Designing a nanobody against a DUF551 protein

The target is a DUF551 domain-containing protein from Oscillospiraceae, possibly a single domain of it: MRLQKWISTQGTLPEPGERVLATDGTFVGEAYRTSANSWYRHTGFPWRDGVTGKTVSHWMPLPEPPYDESKTEEDEA

The starting nanobody, numbered sequentially along its chain: QVQLQESGGGLVQPGGSLRLSCAASGTTVSKNHMGWYRQAPGKERELVASINPGGRTYYAESVEGRFTISRDNVKNTLYLQMNSLKPEDTAMYYCRDIDSESWGQGTQVTVSS

All structures and binding outcomes here come from computation, not measurement.

Trial 1 makes the swap N52T in the nanobody's CDR2, where the asparagine only grazes target R19. The modelled interface deteriorates sharply. The variant has no reliable placement on the target, and so faint an original contact does not explain why.

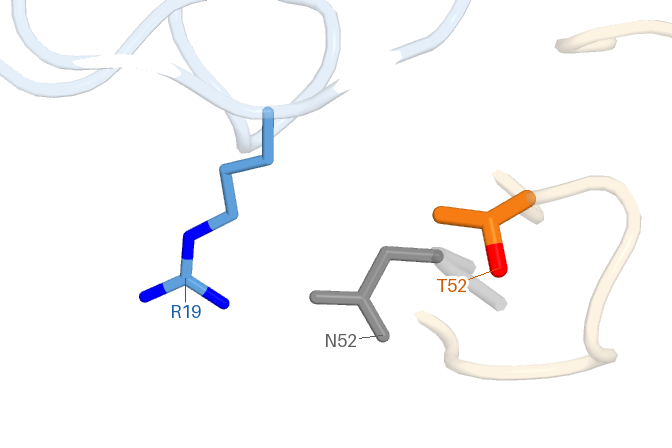
N52T near target R19, with the old side chain gray, the new one orange and target residues blue. Throughout, dashed lines are the polar contacts of just the one model drawn; the discussion ignores those that don't recur across predictions.

Trial 2 is S50N, at a CDR2 serine that hydrogen bonds to the backbone of target T43. The result is a large predicted loss, with no dependable binding geometry. Asparagine can also form hydrogen bonds, but it may be too long for the space serine fills.

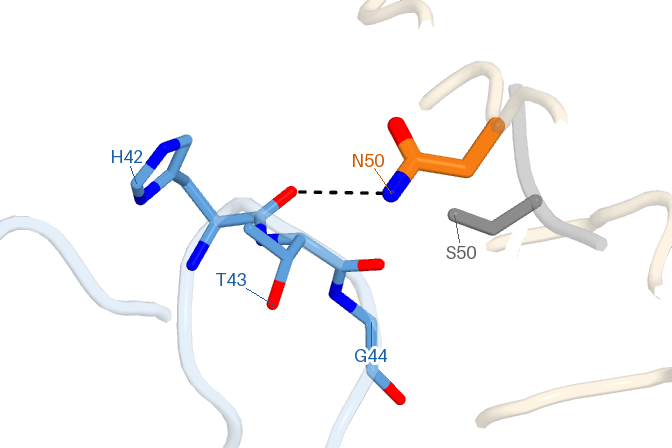
S50N beside target H42, T43 and G44.

Trial 3 combines P53D+Y58W+I98W. In CDR2, P53 has no lasting contact and Y58 rests against target H42 and T43; in CDR3, I98 lies against target Y32 and Y40. The variant scores far below the template, the best design so far, and its position is uncertain. The tryptophans could crowd their sites, though no swap can be blamed individually.

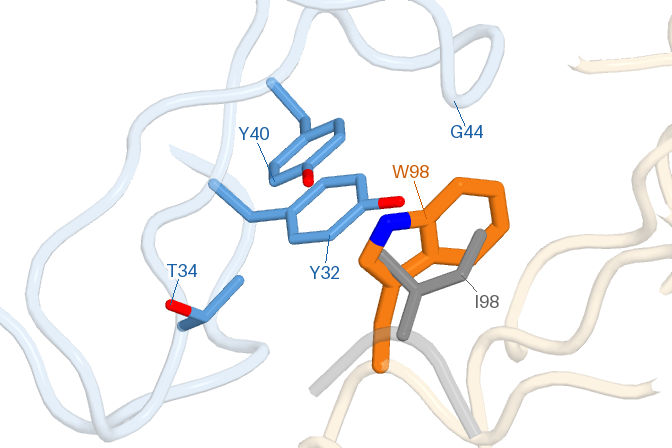
I98W among target Y32, T34, Y40 and G44.

Trial 4, N52Y+Y58F+R96Y, alters the light touch on target R19, the ring against H42 and T43, and a CDR3 arginine that hydrogen bonds to target Y40. This design is expected to be a much weaker binder. No clear complex emerges; added bulk at 52 and the loss of arginine's bond are both plausible causes.

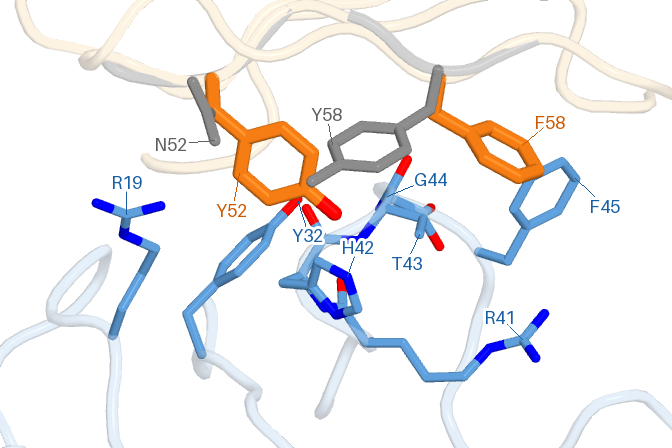
Y58F and N52Y near target R19, H42 and T43.

Trial 5 is Y59H+D99G+S100F. Y59 in CDR2 brushes target F45. In CDR3, D99 touches target G17 and forms a backbone-to-backbone hydrogen bond with S35, which S100 just reaches. A large predicted loss follows, without a settled placement. Glycine can still make backbone bonds, but its flexibility, or the bulky phenylalanine next door, may disturb the loop.

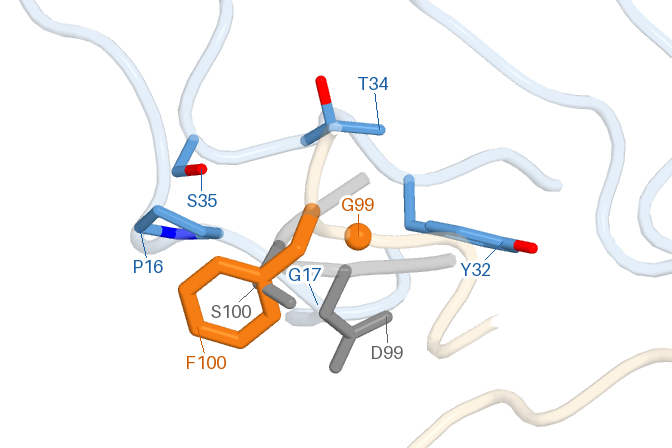
D99G and S100F near target P16, G17 and S35.

Trial 6 makes the swap S100T, at the serine that skims target S35. The modelled interface improves, and this variant becomes the template. Threonine touches S35 just as lightly, and binder D99 loses its contact with target G17, so the contacts do not explain the gain. The branched side chain may steady CDR3.

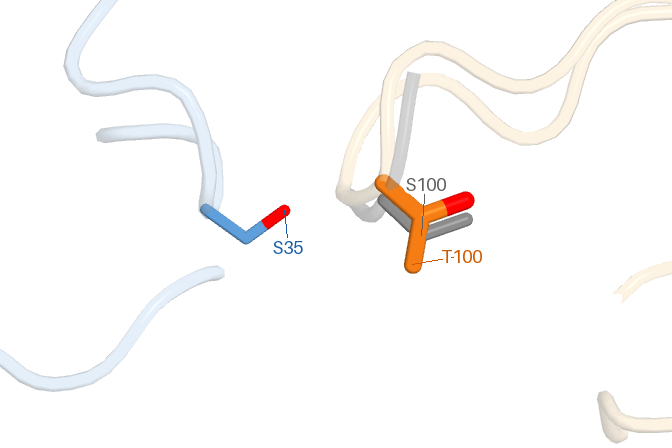
S100T beside target S35.

Trial 7, H33E, replaces a CDR1 histidine lying against target G17 and Y32. It scores far below the template and cannot be placed with confidence. A flexible, charged glutamate is probably a poor substitute for a flat ring against this surface.

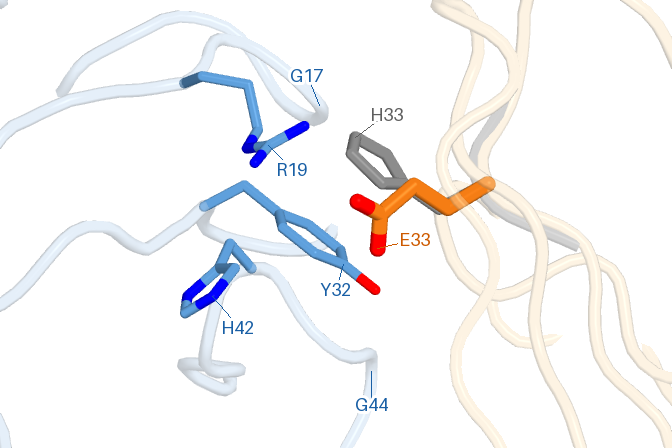
H33E near target G17, R19 and Y32.

Trial 8 is E101I. This CDR3 glutamate hydrogen bonds to target T34 and S38 and leans on T34 and A36. The modelled interface deteriorates greatly, leaving no trustworthy arrangement. Isoleucine cannot accept hydrogen bonds from the target's hydroxyl groups, which likely accounts for the loss.

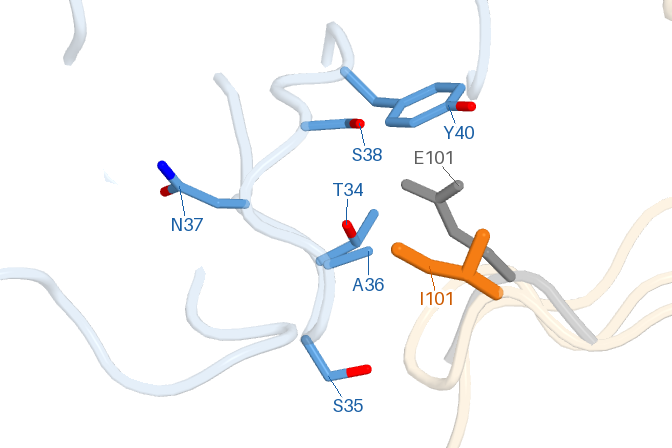
E101I beside target T34, A36 and S38.

Trial 9, Y58V, replaces the tyrosine resting on target H42 and T43. The prediction is a large loss, and the complex is poorly defined. Valine is probably too short to cover the surface that the ring covers.

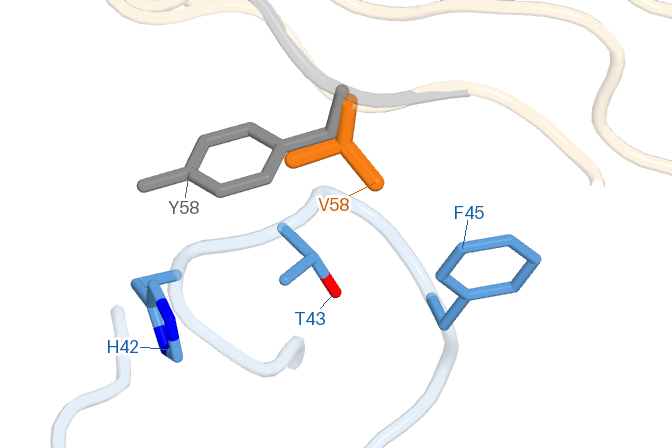
Y58V near target H42, T43 and F45.

Trial 10 combines N52T+R56E+D99T. In the current template, N52 hydrogen bonds to the backbone of target H42, R56 in CDR2 has no stable partner, and D99 bonds through its backbone to target S35. The variant is expected to be a stronger binder and becomes the template.

E56 now forms a salt bridge with target R19. T99 keeps the backbone-to-backbone bond with S35 and nestles against target P16, while T52 only grazes H42. Binder H33 also gains a hydrogen bond to the backbone of target G17. Replacing a positive charge with a negative one near R19 is an appealing explanation, but no swap is isolated here. Note that N52T, a large predicted loss alone in the starting design, is tolerated in this setting.

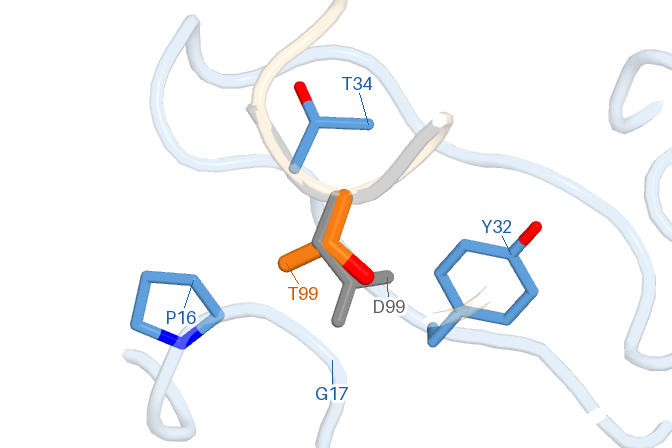
D99T near target P16, G17, Y32 and T34.

Trial 11 is T52N+I98L+T99D. T52 lightly touches target H42, I98 sits against Y32 and Y40, and T99 meets P16 and S35. The variant scores far below the template, with no reliable placement. E56 is still present, so it is not sufficient. Either the restored residues suit this template poorly, or leucine's different branching fits the target tyrosines less well.

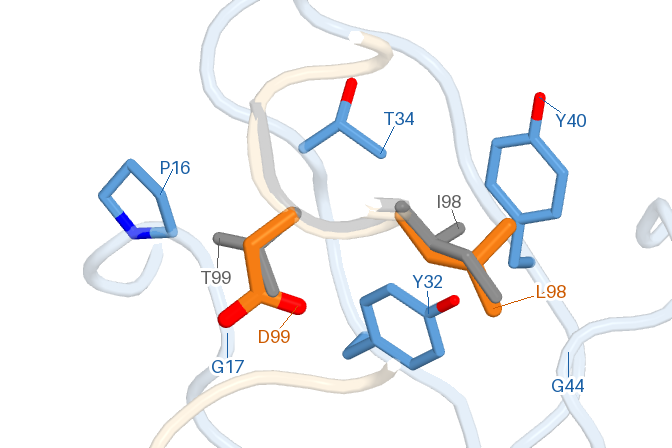
T99D and I98L near target P16, Y32 and Y40.

Trial 12, Y59H+I98V+E101W, changes the faint contact with target F45, the packing against Y32 and Y40, and the glutamate bonded to T34 and S38. A much weaker binder is expected, and its orientation is unresolved. Losing the carboxylate at 101 could be enough, as trial 8 suggests, so the other swaps cannot be judged.

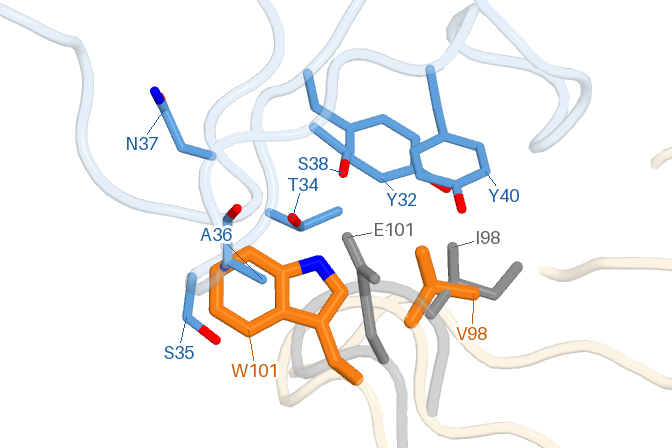
E101W and I98V near target Y32, T34, S38 and Y40.

Trial 13 is Y58T+I98A+T99G. Y58, which in this template hydrogen bonds to target R19, covers H42 and T43; I98 meets Y32 and Y40; T99 meets P16 and S35. The modelled interface deteriorates severely, and no firm complex is found. Every swap shrinks a side chain, probably stripping away packing across both loops.

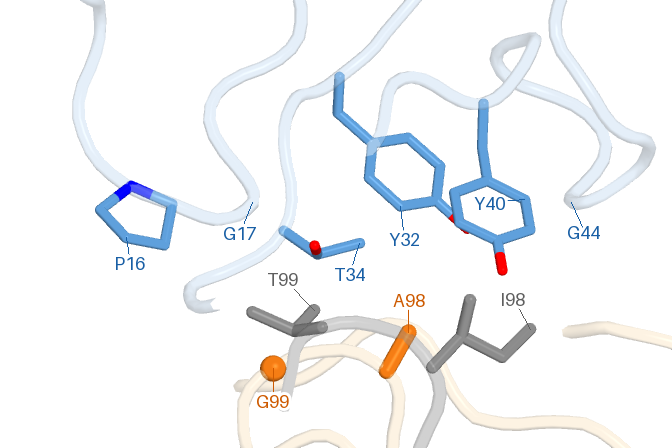
I98A and T99G near target P16, Y32 and Y40.

Trial 14 combines H33I+T52Y+E101T. H33 bonds to target G17 and lies against G17 and Y32, T52 brushes H42, and E101 bonds to T34 and S38. The outcome is a large predicted loss, with the placement in doubt. Isoleucine cannot make histidine's hydrogen bond, and threonine, though polar, may lack glutamate's reach. Their shares, and the tyrosine's, cannot be separated.

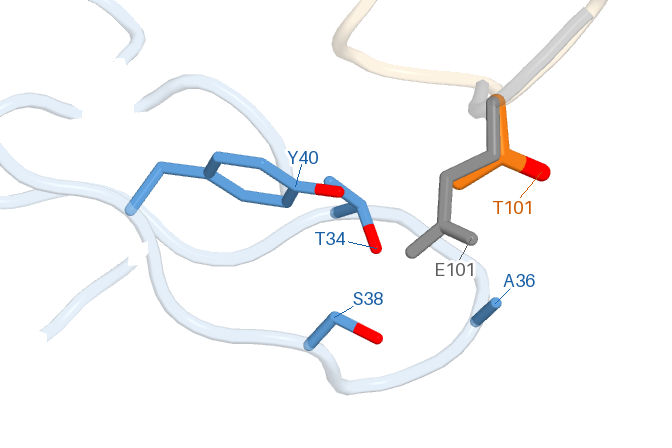
E101T beside target T34, A36, S38 and Y40.

Trial 15, E56I+Y58L+T100I, involves the salt bridge to target R19, the tyrosine touching R19, H42 and T43, and the slight contact with S35. It scores far below the template and yields no dependable geometry. Removing the charge at 56 and the ring at 58 together likely leaves CDR2 with too little grip.

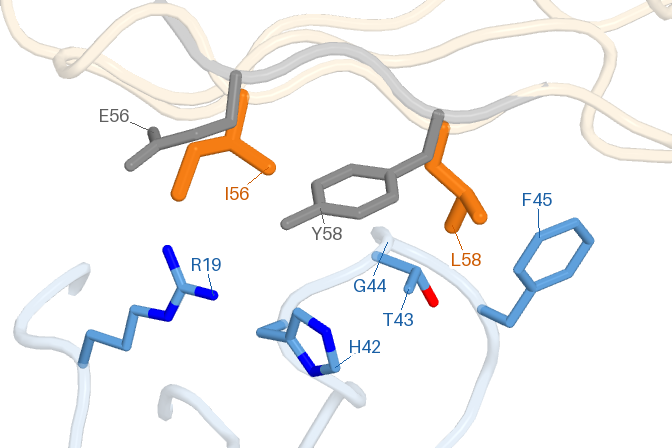
Y58L and E56I near target R19, H42 and T43.

Trial 16 is H33L, at the histidine that bonds to the backbone of target G17 and rests on G17 and Y32. The modelled interface deteriorates markedly. Leucine touches target Y32 and G44 but no longer G17, and binder I98 loses its contact with Y32. Since glutamate also fares badly here, the site seems to need histidine's combination of flat shape and hydrogen bonding.

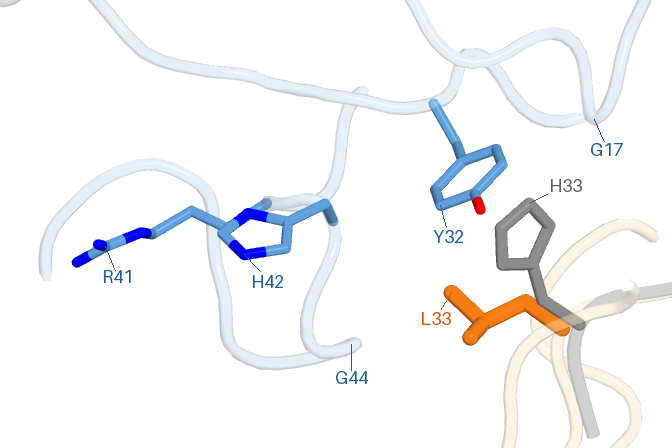
H33L among target G17, Y32 and G44.

Trial 17, Y58F, removes the hydroxyl from the tyrosine that bonds to target R19 and covers H42 and T43. The variant scores about level with the template, which is retained. Phenylalanine keeps the packing and gives up the hydrogen bond. Set beside the valine result, this suggests that the ring matters more than the hydroxyl, and that the other swaps probably drove the loss in trial 4.

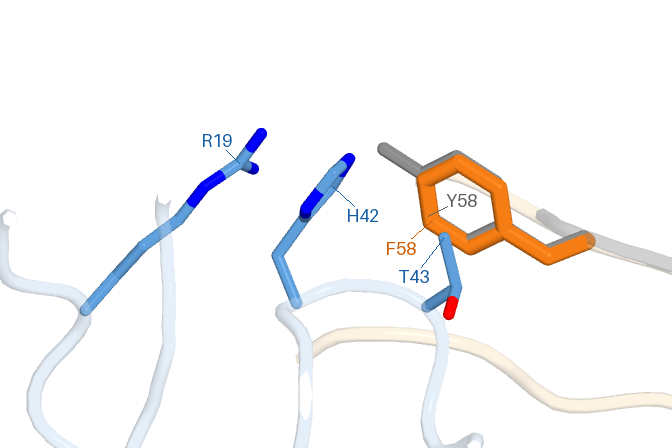
Y58F beside target R19, H42 and T43.

The best design overall comes from trial 10 and carries N52T+R56E+D99T+S100T. It is expected to be a much stronger binder than the starting nanobody, although its modelled interface is only moderately confident.

Its sequence is: QVQLQESGGGLVQPGGSLRLSCAASGTTVSKNHMGWYRQAPGKERELVASITPGGETYYAESVEGRFTISRDNVKNTLYLQMNSLKPEDTAMYYCRDITTESWGQGTQVTVSS

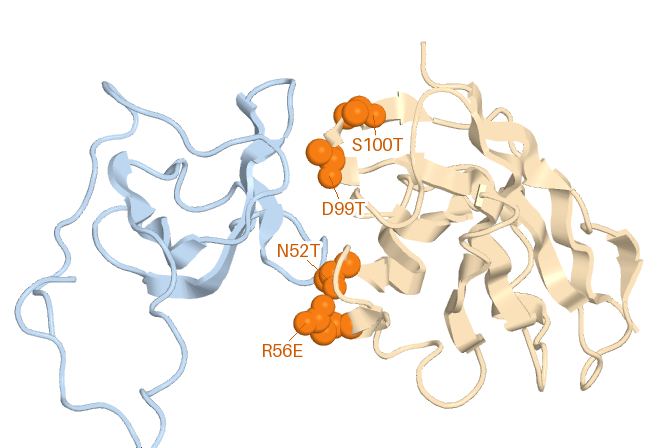
The final complex, with the target pale blue, the binder pale orange and the side chains that differ from the start as orange spheres.

For this target, the predictions favor histidine at binder position 33 against target G17 and Y32, a small serine at 50 bonding to the backbone of T43, tyrosine or phenylalanine at 58 over H42 and T43, and glutamate at 101 reaching T34 and S38. Single swaps support each of these. They also favor threonine over serine at 100, for reasons the contacts leave unclear.

Glutamate at 56, paired with target R19, and threonines at 52 and 99 are favored as a set, with 99 meeting target P16 and S35. Binder I98 against target Y32 and Y40, R96 bonded to Y40, and framework L47 against G44 and F45 complete the modelled interface, though none is tested alone. The predictions argue against lengthening 50, dropping the ring at 58, or putting hydrophobic side chains in place of the polar ones at 33 and 101.